The target was a bacterial D,D-heptose 1,7-bisphosphate phosphatase. Its site was a mostly helical surface on which a hydrophobic patch lay among charged and polar side chains, and the starting design was a 64-residue minibinder that met it with two helices. All structures and binding effects described here were inferred by computation, not observed in experiments.

Target sequence: MTTQAIFLDRDGTLNEDPGYLGDPLKVKIFPGVGEALSRLKNNYHFKLIVISNQSGISRGLITEKQVYSVNRMVNTLLAKHNVQIDAFYFCPHHPDFSTAEESECRKPSTQMILRAAEEHNINLSGSYFVGDSVADIKCGLNAGLKTILVKTGNGRESLSILQKENKIPSFVADNFSEVSNYIINDSTGVNN

Starting binder sequence: MSPEARRRRRELTAKFRALFAQLDELYDEAEQRGETTAETRARIAAIHAEMLDVVEQLEELERQ

Here is the predicted structure of the unmutated complex.
Amino acid sequence: MTTQAIFLDRDGTLNEDPGYLGDPLKVKIFPGVGEALSRLKNNYHFKLIVISNQSGISRGLITEKQVYSVNRMVNTLLAKHNVQIDAFYFCPHHPDFSTAEESECRKPSTQMILRAAEEHNINLSGSYFVGDSVADIKCGLNAGLKTILVKTGNGRESLSILQKENKIPSFVADNFSEVSNYIINDSTGVNN
Amino acid sequence: MSPEARRRRRELTAKFRALFAQLDELYDEAEQRGETTAETRARIAAIHAEMLDVVEQLEELERQ
């Protein structure tokens, strides 16, 4: 294990979630995300890996090509901060529209995380999951990752649900500046 | 929005779509080859710069 990663949800975490996002012109990165990711990757050498559920594909609302296009636009917008996502993984399935076997990739399953760790030589024990949904935090917990819930997107509702279920994230952040500060302090042992 | 601003928005949107189509073609070509050459990376970077400029101009029109 040679590299640590920040696993990231996309919609509601990196960019605004307008529902079934398929048009690259509609991609809007949240303020502070680009700066935070640039710092984590360029100064602290984390890999940046997106893990997303894209059930809009199995629902017939967007295509896989549209998911690729949106992912490419995320990297286009991040380029002004001299950073890019190293890899994107998505699950196109949902049990309402797919078989149970097909849907095994869907968060909170760790399948996409484990594949990314194998393909990119990631040390999961020093890695993080950042997301705005219940599925994100459960996915990170299931994989033994430290978890950060952002209050953008569905984050406030997700926090309420997670507290009720006693599934406590390692940190709750208002924005990505707080995400990067937490990760840097935690990974360097400043607050030991 | 004025007729001139609406025409400019249409022009910028068409330019964005054309640039994005070129970007998609470069990514598709790289995937077919199993690698991204230095030349392809440079072309992608150039397209990114043009697309960022177009997006900024579109955002400026929305503020008017």

On the binder's first helix, Phe16 and Phe20 covered the patch formed by target Pro24, Leu25 and Met73, while Arg17 paired with target Asp23. Further along, binder Asp24, Tyr27 and Asp28 surrounded target Arg72. From the second helix, His48, Met51 and Leu52 rested against target Thr76.

According to the model, the first mutant, Asp24Trp, likely diminished binding greatly. Binder Asp24 had formed a hydrogen bond with target Ser69 and a salt bridge with target Arg72, whereas the tryptophan mutant could not be placed reliably on the target. A large indole was presumably hard to accommodate in this polar spot, and the starting design remained the running best.

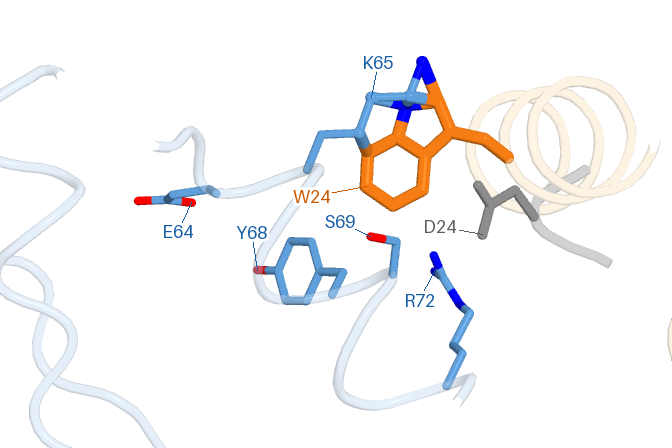
Asp24Trp is shown with the old side chain in gray, the new one in orange, and target Glu64, Lys65, Tyr68, Ser69 and Arg72 in blue. Each close-up shows one of several predicted models, with close polar atoms joined by dashes; the text counts only contacts that most of the models share.

The binder carrying Tyr27Gln was predicted to outperform the running best in binding the target. Tyrosine had only lain against target Arg72; glutamine kept that contact and added a hydrogen bond, plausibly because its amide oxygen is a good acceptor for a guanidinium group. Elsewhere, binder Leu58 reached target Leu25, while binder Asp24 lost its hydrogen bond to target Ser69 and binder Leu52 its contact with target Lys80. The change was carried forward.

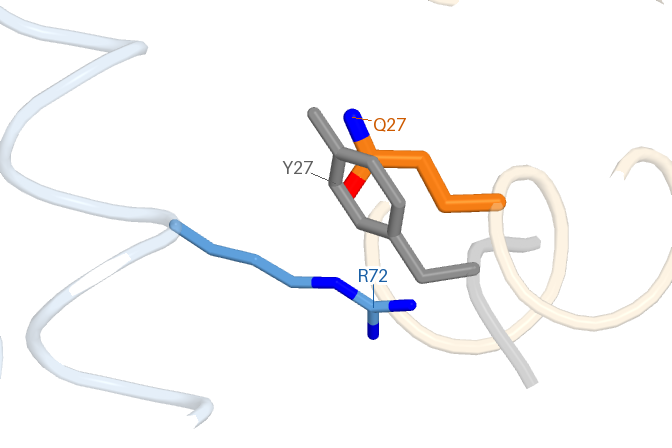
Tyr27Gln is shown beside target Arg72.

Our calculations indicated that Gln27Asn strongly disfavored complex formation. Asparagine still touched target Arg72 but no longer formed the hydrogen bond. Since it offers the same amide on a side chain one methylene shorter, the difference probably lay in reach, and Gln27 was retained.

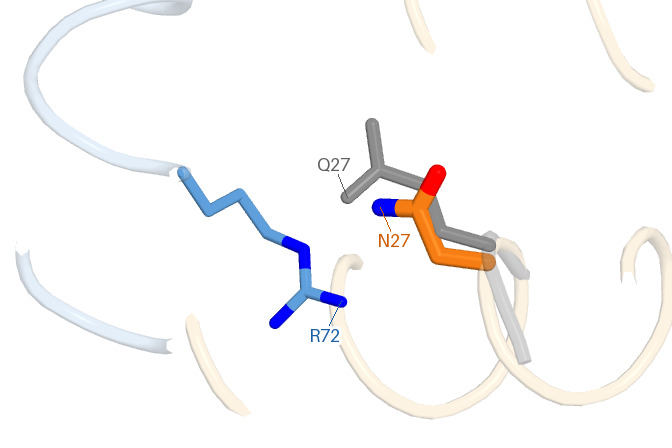
Gln27Asn is shown beside target Arg72.

The model suggested that Phe20Met weakened binding substantially. The phenyl ring had sat against target Pro24, Ser69 and Met73, and with methionine no dependable arrangement of the complex emerged. Hydrophobicity alone seemed insufficient, perhaps because a flexible thioether cannot supply the broad, rigid face of a ring. Phe20 stayed.

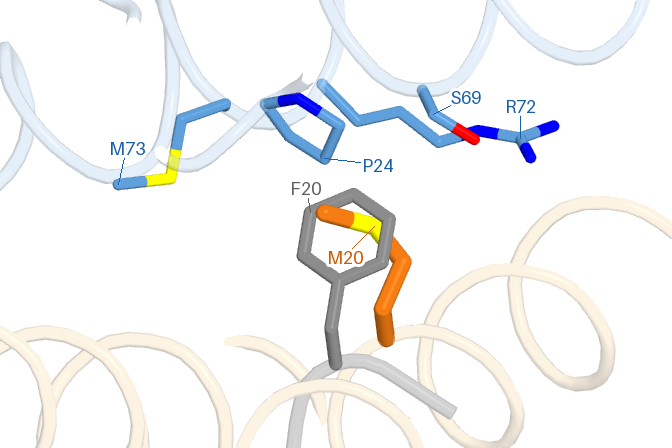
Phe20Met is shown with target Pro24, Ser69, Arg72 and Met73.

The His48Gln mutant surpassed the running best in predicted binding. Histidine and glutamine both lay against target Thr76 and formed a hydrogen bond with it, so the contacts did not explain the gain, although a flexible amide is a reasonable partner for a threonine hydroxyl. The running best now carried Tyr27Gln/His48Gln.

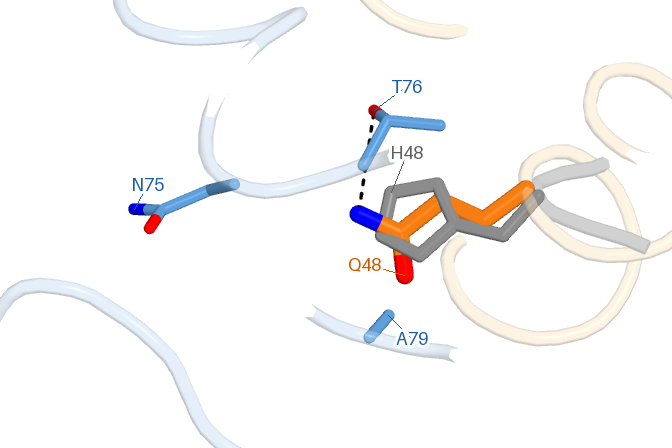
His48Gln is shown with target Asn75, Thr76 and Ala79.

In our calculations, Phe20Leu made complex formation far less favorable. Leucine gave up the ring's contacts with target Pro24, Ser69 and Met73 and leaned on target Arg72 instead. New contacts appeared, including binder Val55 with target Met73, but salt bridges from binder Asp24 to target Lys65 and from binder Glu31 to target Arg72 were lost. The smaller, branched side chain apparently could not fill the ring's place, and the change was discarded.

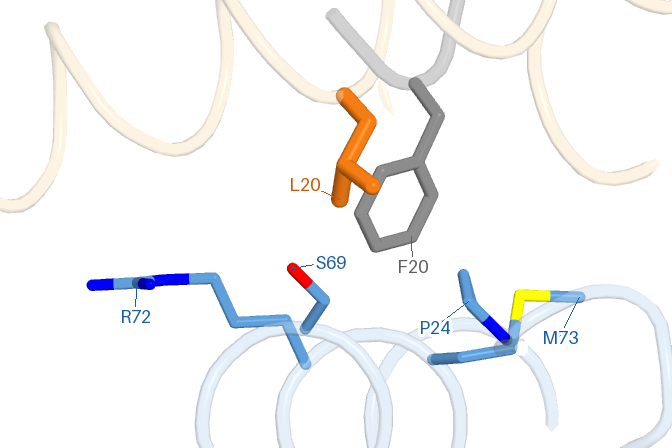
Phe20Leu is shown with target Pro24, Ser69, Arg72 and Met73.

Judging from the model, Phe16Tyr/Phe20Asn likely diminished binding. Binder Tyr16 kept the contacts with target Pro24, Leu25 and Met73, but Asn20 left the hydrophobic patch, retaining target Ser69 and forming a hydrogen bond with target Arg72. The binder shifted on the site, and its Gln27 no longer packed against that arginine. Added polarity over a nonpolar patch was a plausible cause, though the effects of the two changes could not be separated. Neither was kept.

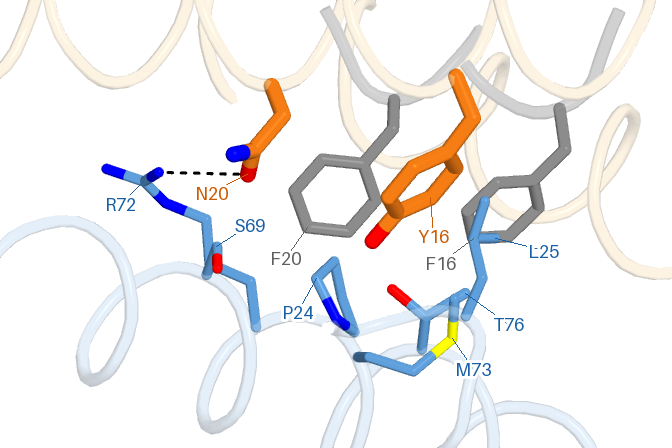
Phe16Tyr/Phe20Asn is shown with target Pro24, Leu25, Ser69, Arg72, Met73 and Thr76.

The binder carrying Phe20Tyr/Gln27Arg was predicted to bind far less well than the running best. Its position on the target was too uncertain for contacts to be assigned. Tyrosine would bring a hydroxyl near target Pro24 and Met73, and arginine would replace a hydrogen-bond partner of target Arg72 with a like charge. Either could have contributed, and both were set aside.

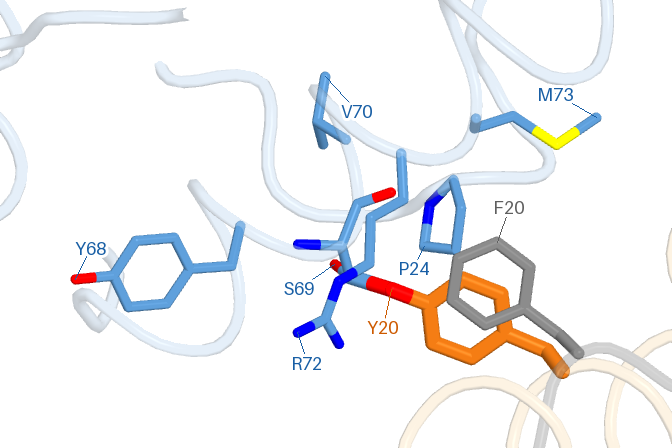
The Phe20Tyr change is shown with target Pro24, Tyr68, Ser69, Val70, Arg72 and Met73.

Our calculations indicated that Thr13Ile/Glu31Gln was roughly neutral toward complex formation. Binder Ile13 settled against target Leu25, which threonine had only grazed, while Gln31 kept just a marginal contact with target Arg72 in place of the glutamate's salt bridge. A hydrophobic gain may have offset an electrostatic loss, or both positions may have mattered little. The running best was unchanged.

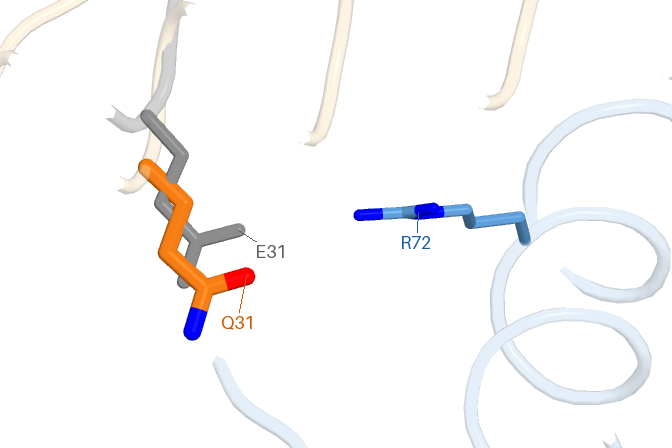
The Glu31Gln change is shown beside target Arg72.

According to the model, Asp24Tyr likely reduced binding by a wide margin. In the running best, the aspartate formed salt bridges with target Lys65 and Arg72. Tyrosine spread across target Lys65, Tyr68, Ser69 and Arg72 and made a backbone hydrogen bond with the arginine, but binder Gln27 lost its own hydrogen bond there and binder Met51 left target Thr76. As with tryptophan, bulk at this position seemed to disturb the wider interface, and the change was rejected.

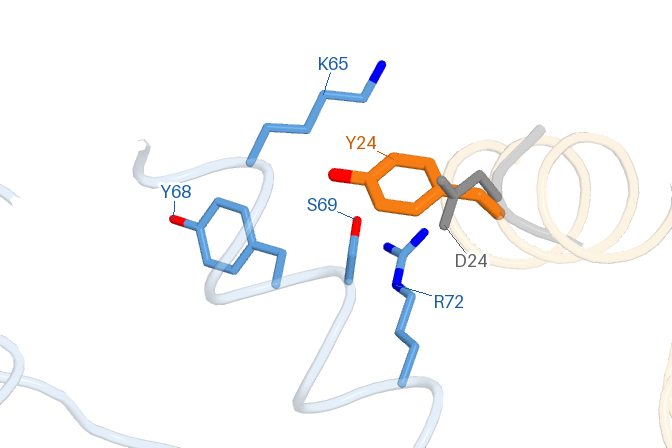
Asp24Tyr is shown with target Lys65, Tyr68, Ser69 and Arg72.

The Arg17Asn mutant fell short of the running best in predicted binding. Arginine had paired with target Asp23 while lying against target Leu25, whereas asparagine made no persistent contact with the target. The hydrogen bond from binder Gln48 to target Thr76 also disappeared. A short, neutral side chain probably lacked both the reach and the charge for this edge of the site, so Arg17 was retained.

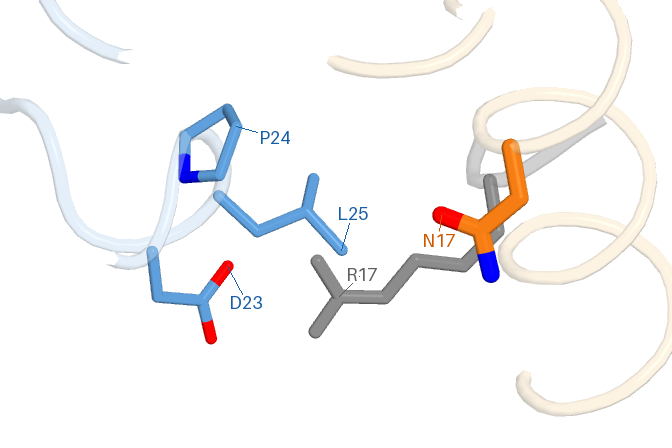
Arg17Asn is shown with target Asp23, Pro24 and Leu25.

By our calculations, Asp28Ile disfavored complex formation. The aspartate's salt bridge with target Arg72 gave way to a glancing contact, and binder Asp24 lost its pairing with target Lys65. A hydrocarbon side chain cannot balance the arginine's charge, which likely accounted for the decline. Asp28 remained in place.

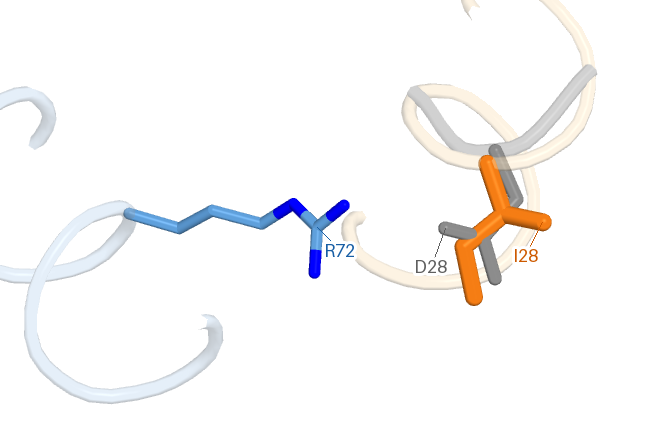
Asp28Ile is shown beside target Arg72.

The model suggested that Asp24Thr/Leu52Ile enhanced binding. Binder Thr24 rested against target Arg72 without the aspartate's salt bridges, and Ile52 touched only target Lys80, where leucine had also reached target Thr76 and Leu77. Binder Glu31 lost its salt bridge and Gln48 its hydrogen bond, but binder Phe20 and Leu23 now met target Arg72, and binder Met51 met target Met73. This added packing may have outweighed the lost interactions, although neither change could be credited alone. Both entered the running best.

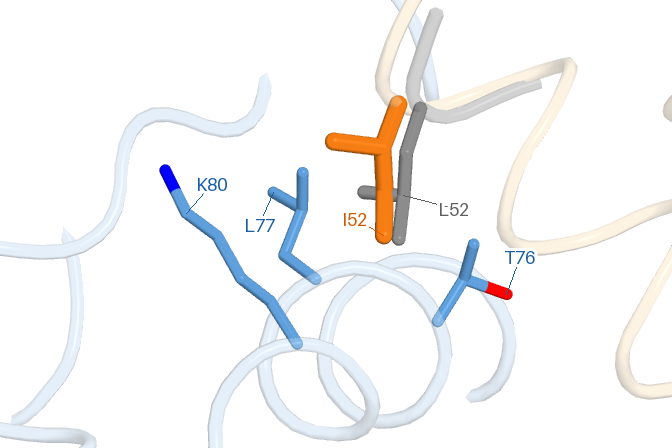
The Leu52Ile change is shown with target Thr76, Leu77 and Lys80.

With Phe16Tyr, the binder was predicted to bind far more weakly than the new running best. Phenylalanine had covered target Pro24, Leu25 and Met73, and the mutant yielded no trustworthy model of the complex. Burying a hydroxyl against nonpolar residues was probably costly. Tyrosine had kept these contacts in the earlier Phe16Tyr/Phe20Asn mutant, but that binder had shifted and had also lost ground. Phe16 was kept.

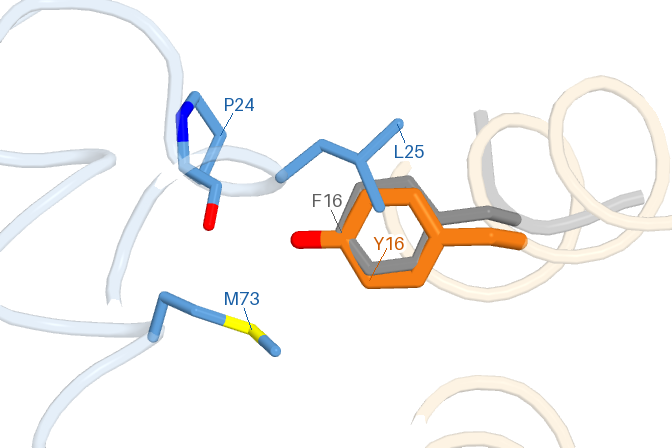
Phe16Tyr is shown with target Pro24, Leu25 and Met73.

Our calculations indicated that Phe16Met strongly disfavored complex formation. Methionine held on to target Leu25 but not to Pro24 or Met73, and binder Leu58 drew away from target Leu25. As at binder position 20, a slender chain appeared unable to cover the surface spanned by a phenyl ring, and the running best stood.

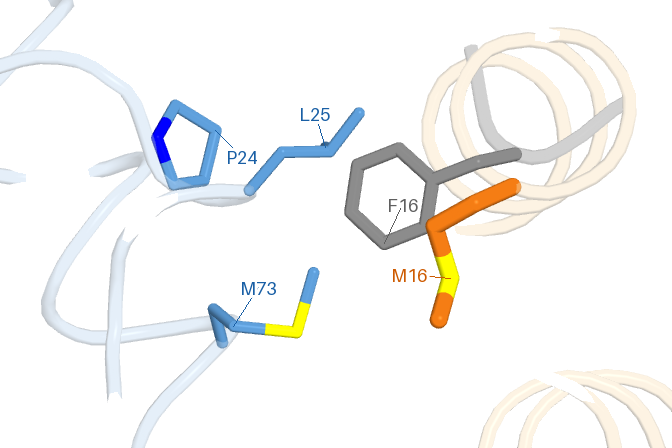
Phe16Met is shown with target Pro24, Leu25 and Met73.

Judging from the model, Phe20Tyr/Ile52Gln likely diminished binding greatly. Binder Phe20 had contacted target Pro24, Ser69, Arg72 and Met73, and Ile52 had lain along target Lys80, but the mutant could not be positioned with confidence. Both mutants containing Phe20Tyr ended this way, which cast suspicion on the hydroxyl, though that change was never tested alone. Neither change was adopted.

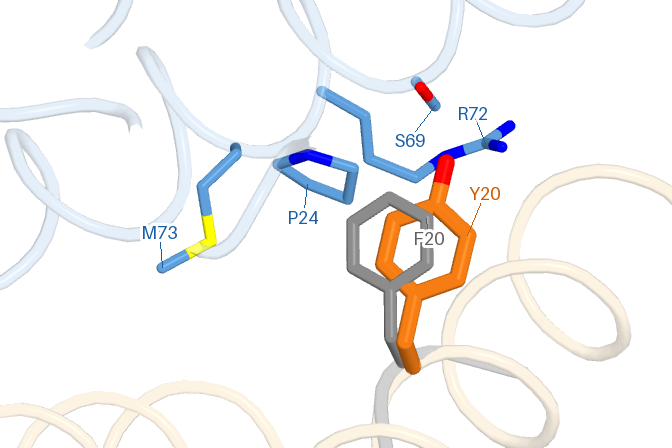
The Phe20Tyr change is shown with target Pro24, Ser69, Arg72 and Met73.

The best design overall was Asp24Thr/Tyr27Gln/His48Gln/Leu52Ile. It was predicted to bind far better than the starting design, and its interface was modelled with confidence.

Final binder sequence: MSPEARRRRRELTAKFRALFAQLTELQDEAEQRGETTAETRARIAAIQAEMIDVVEQLEELERQ

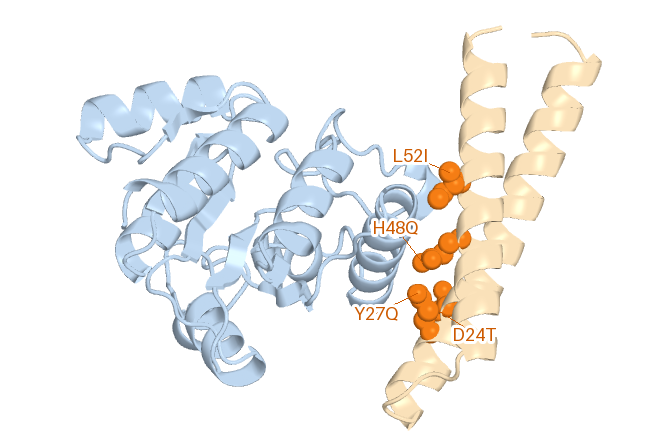
The final complex is shown with the target in pale blue, the binder in pale orange, and the side chains that differ from the start as orange spheres.

Taken together, the predictions favored a binder anchored by phenylalanines at positions 16 and 20, over target Pro24, Leu25 and Met73. Every mutant that replaced either ring fared worse, whether the substitute was nonpolar, polar or another aromatic. Beside this patch, they favored a long, positive side chain at binder position 17, able to pair with target Asp23. Around target Arg72, the preferred arrangement was a glutamine at binder position 27, long enough to form a hydrogen bond, an aspartate at 28 to answer the charge, and a small residue at 24. On the second helix, glutamine was preferred to histidine at position 48, facing target Thr76, and isoleucine at 52 was favored jointly with threonine at 24. Binder Leu23, Met51 and Leu58 added packing and Glu56 paired with target Lys80, but these were never varied.

The predictions argued against large aromatics at binder position 24, shorter side chains at 17 and 27, and a hydrophobic residue at 28. They also showed that a side chain could gain contacts while the design as a whole lost ground, so the changes to favor were those that left the phenylalanines seated and suited their neighbors around target Arg72.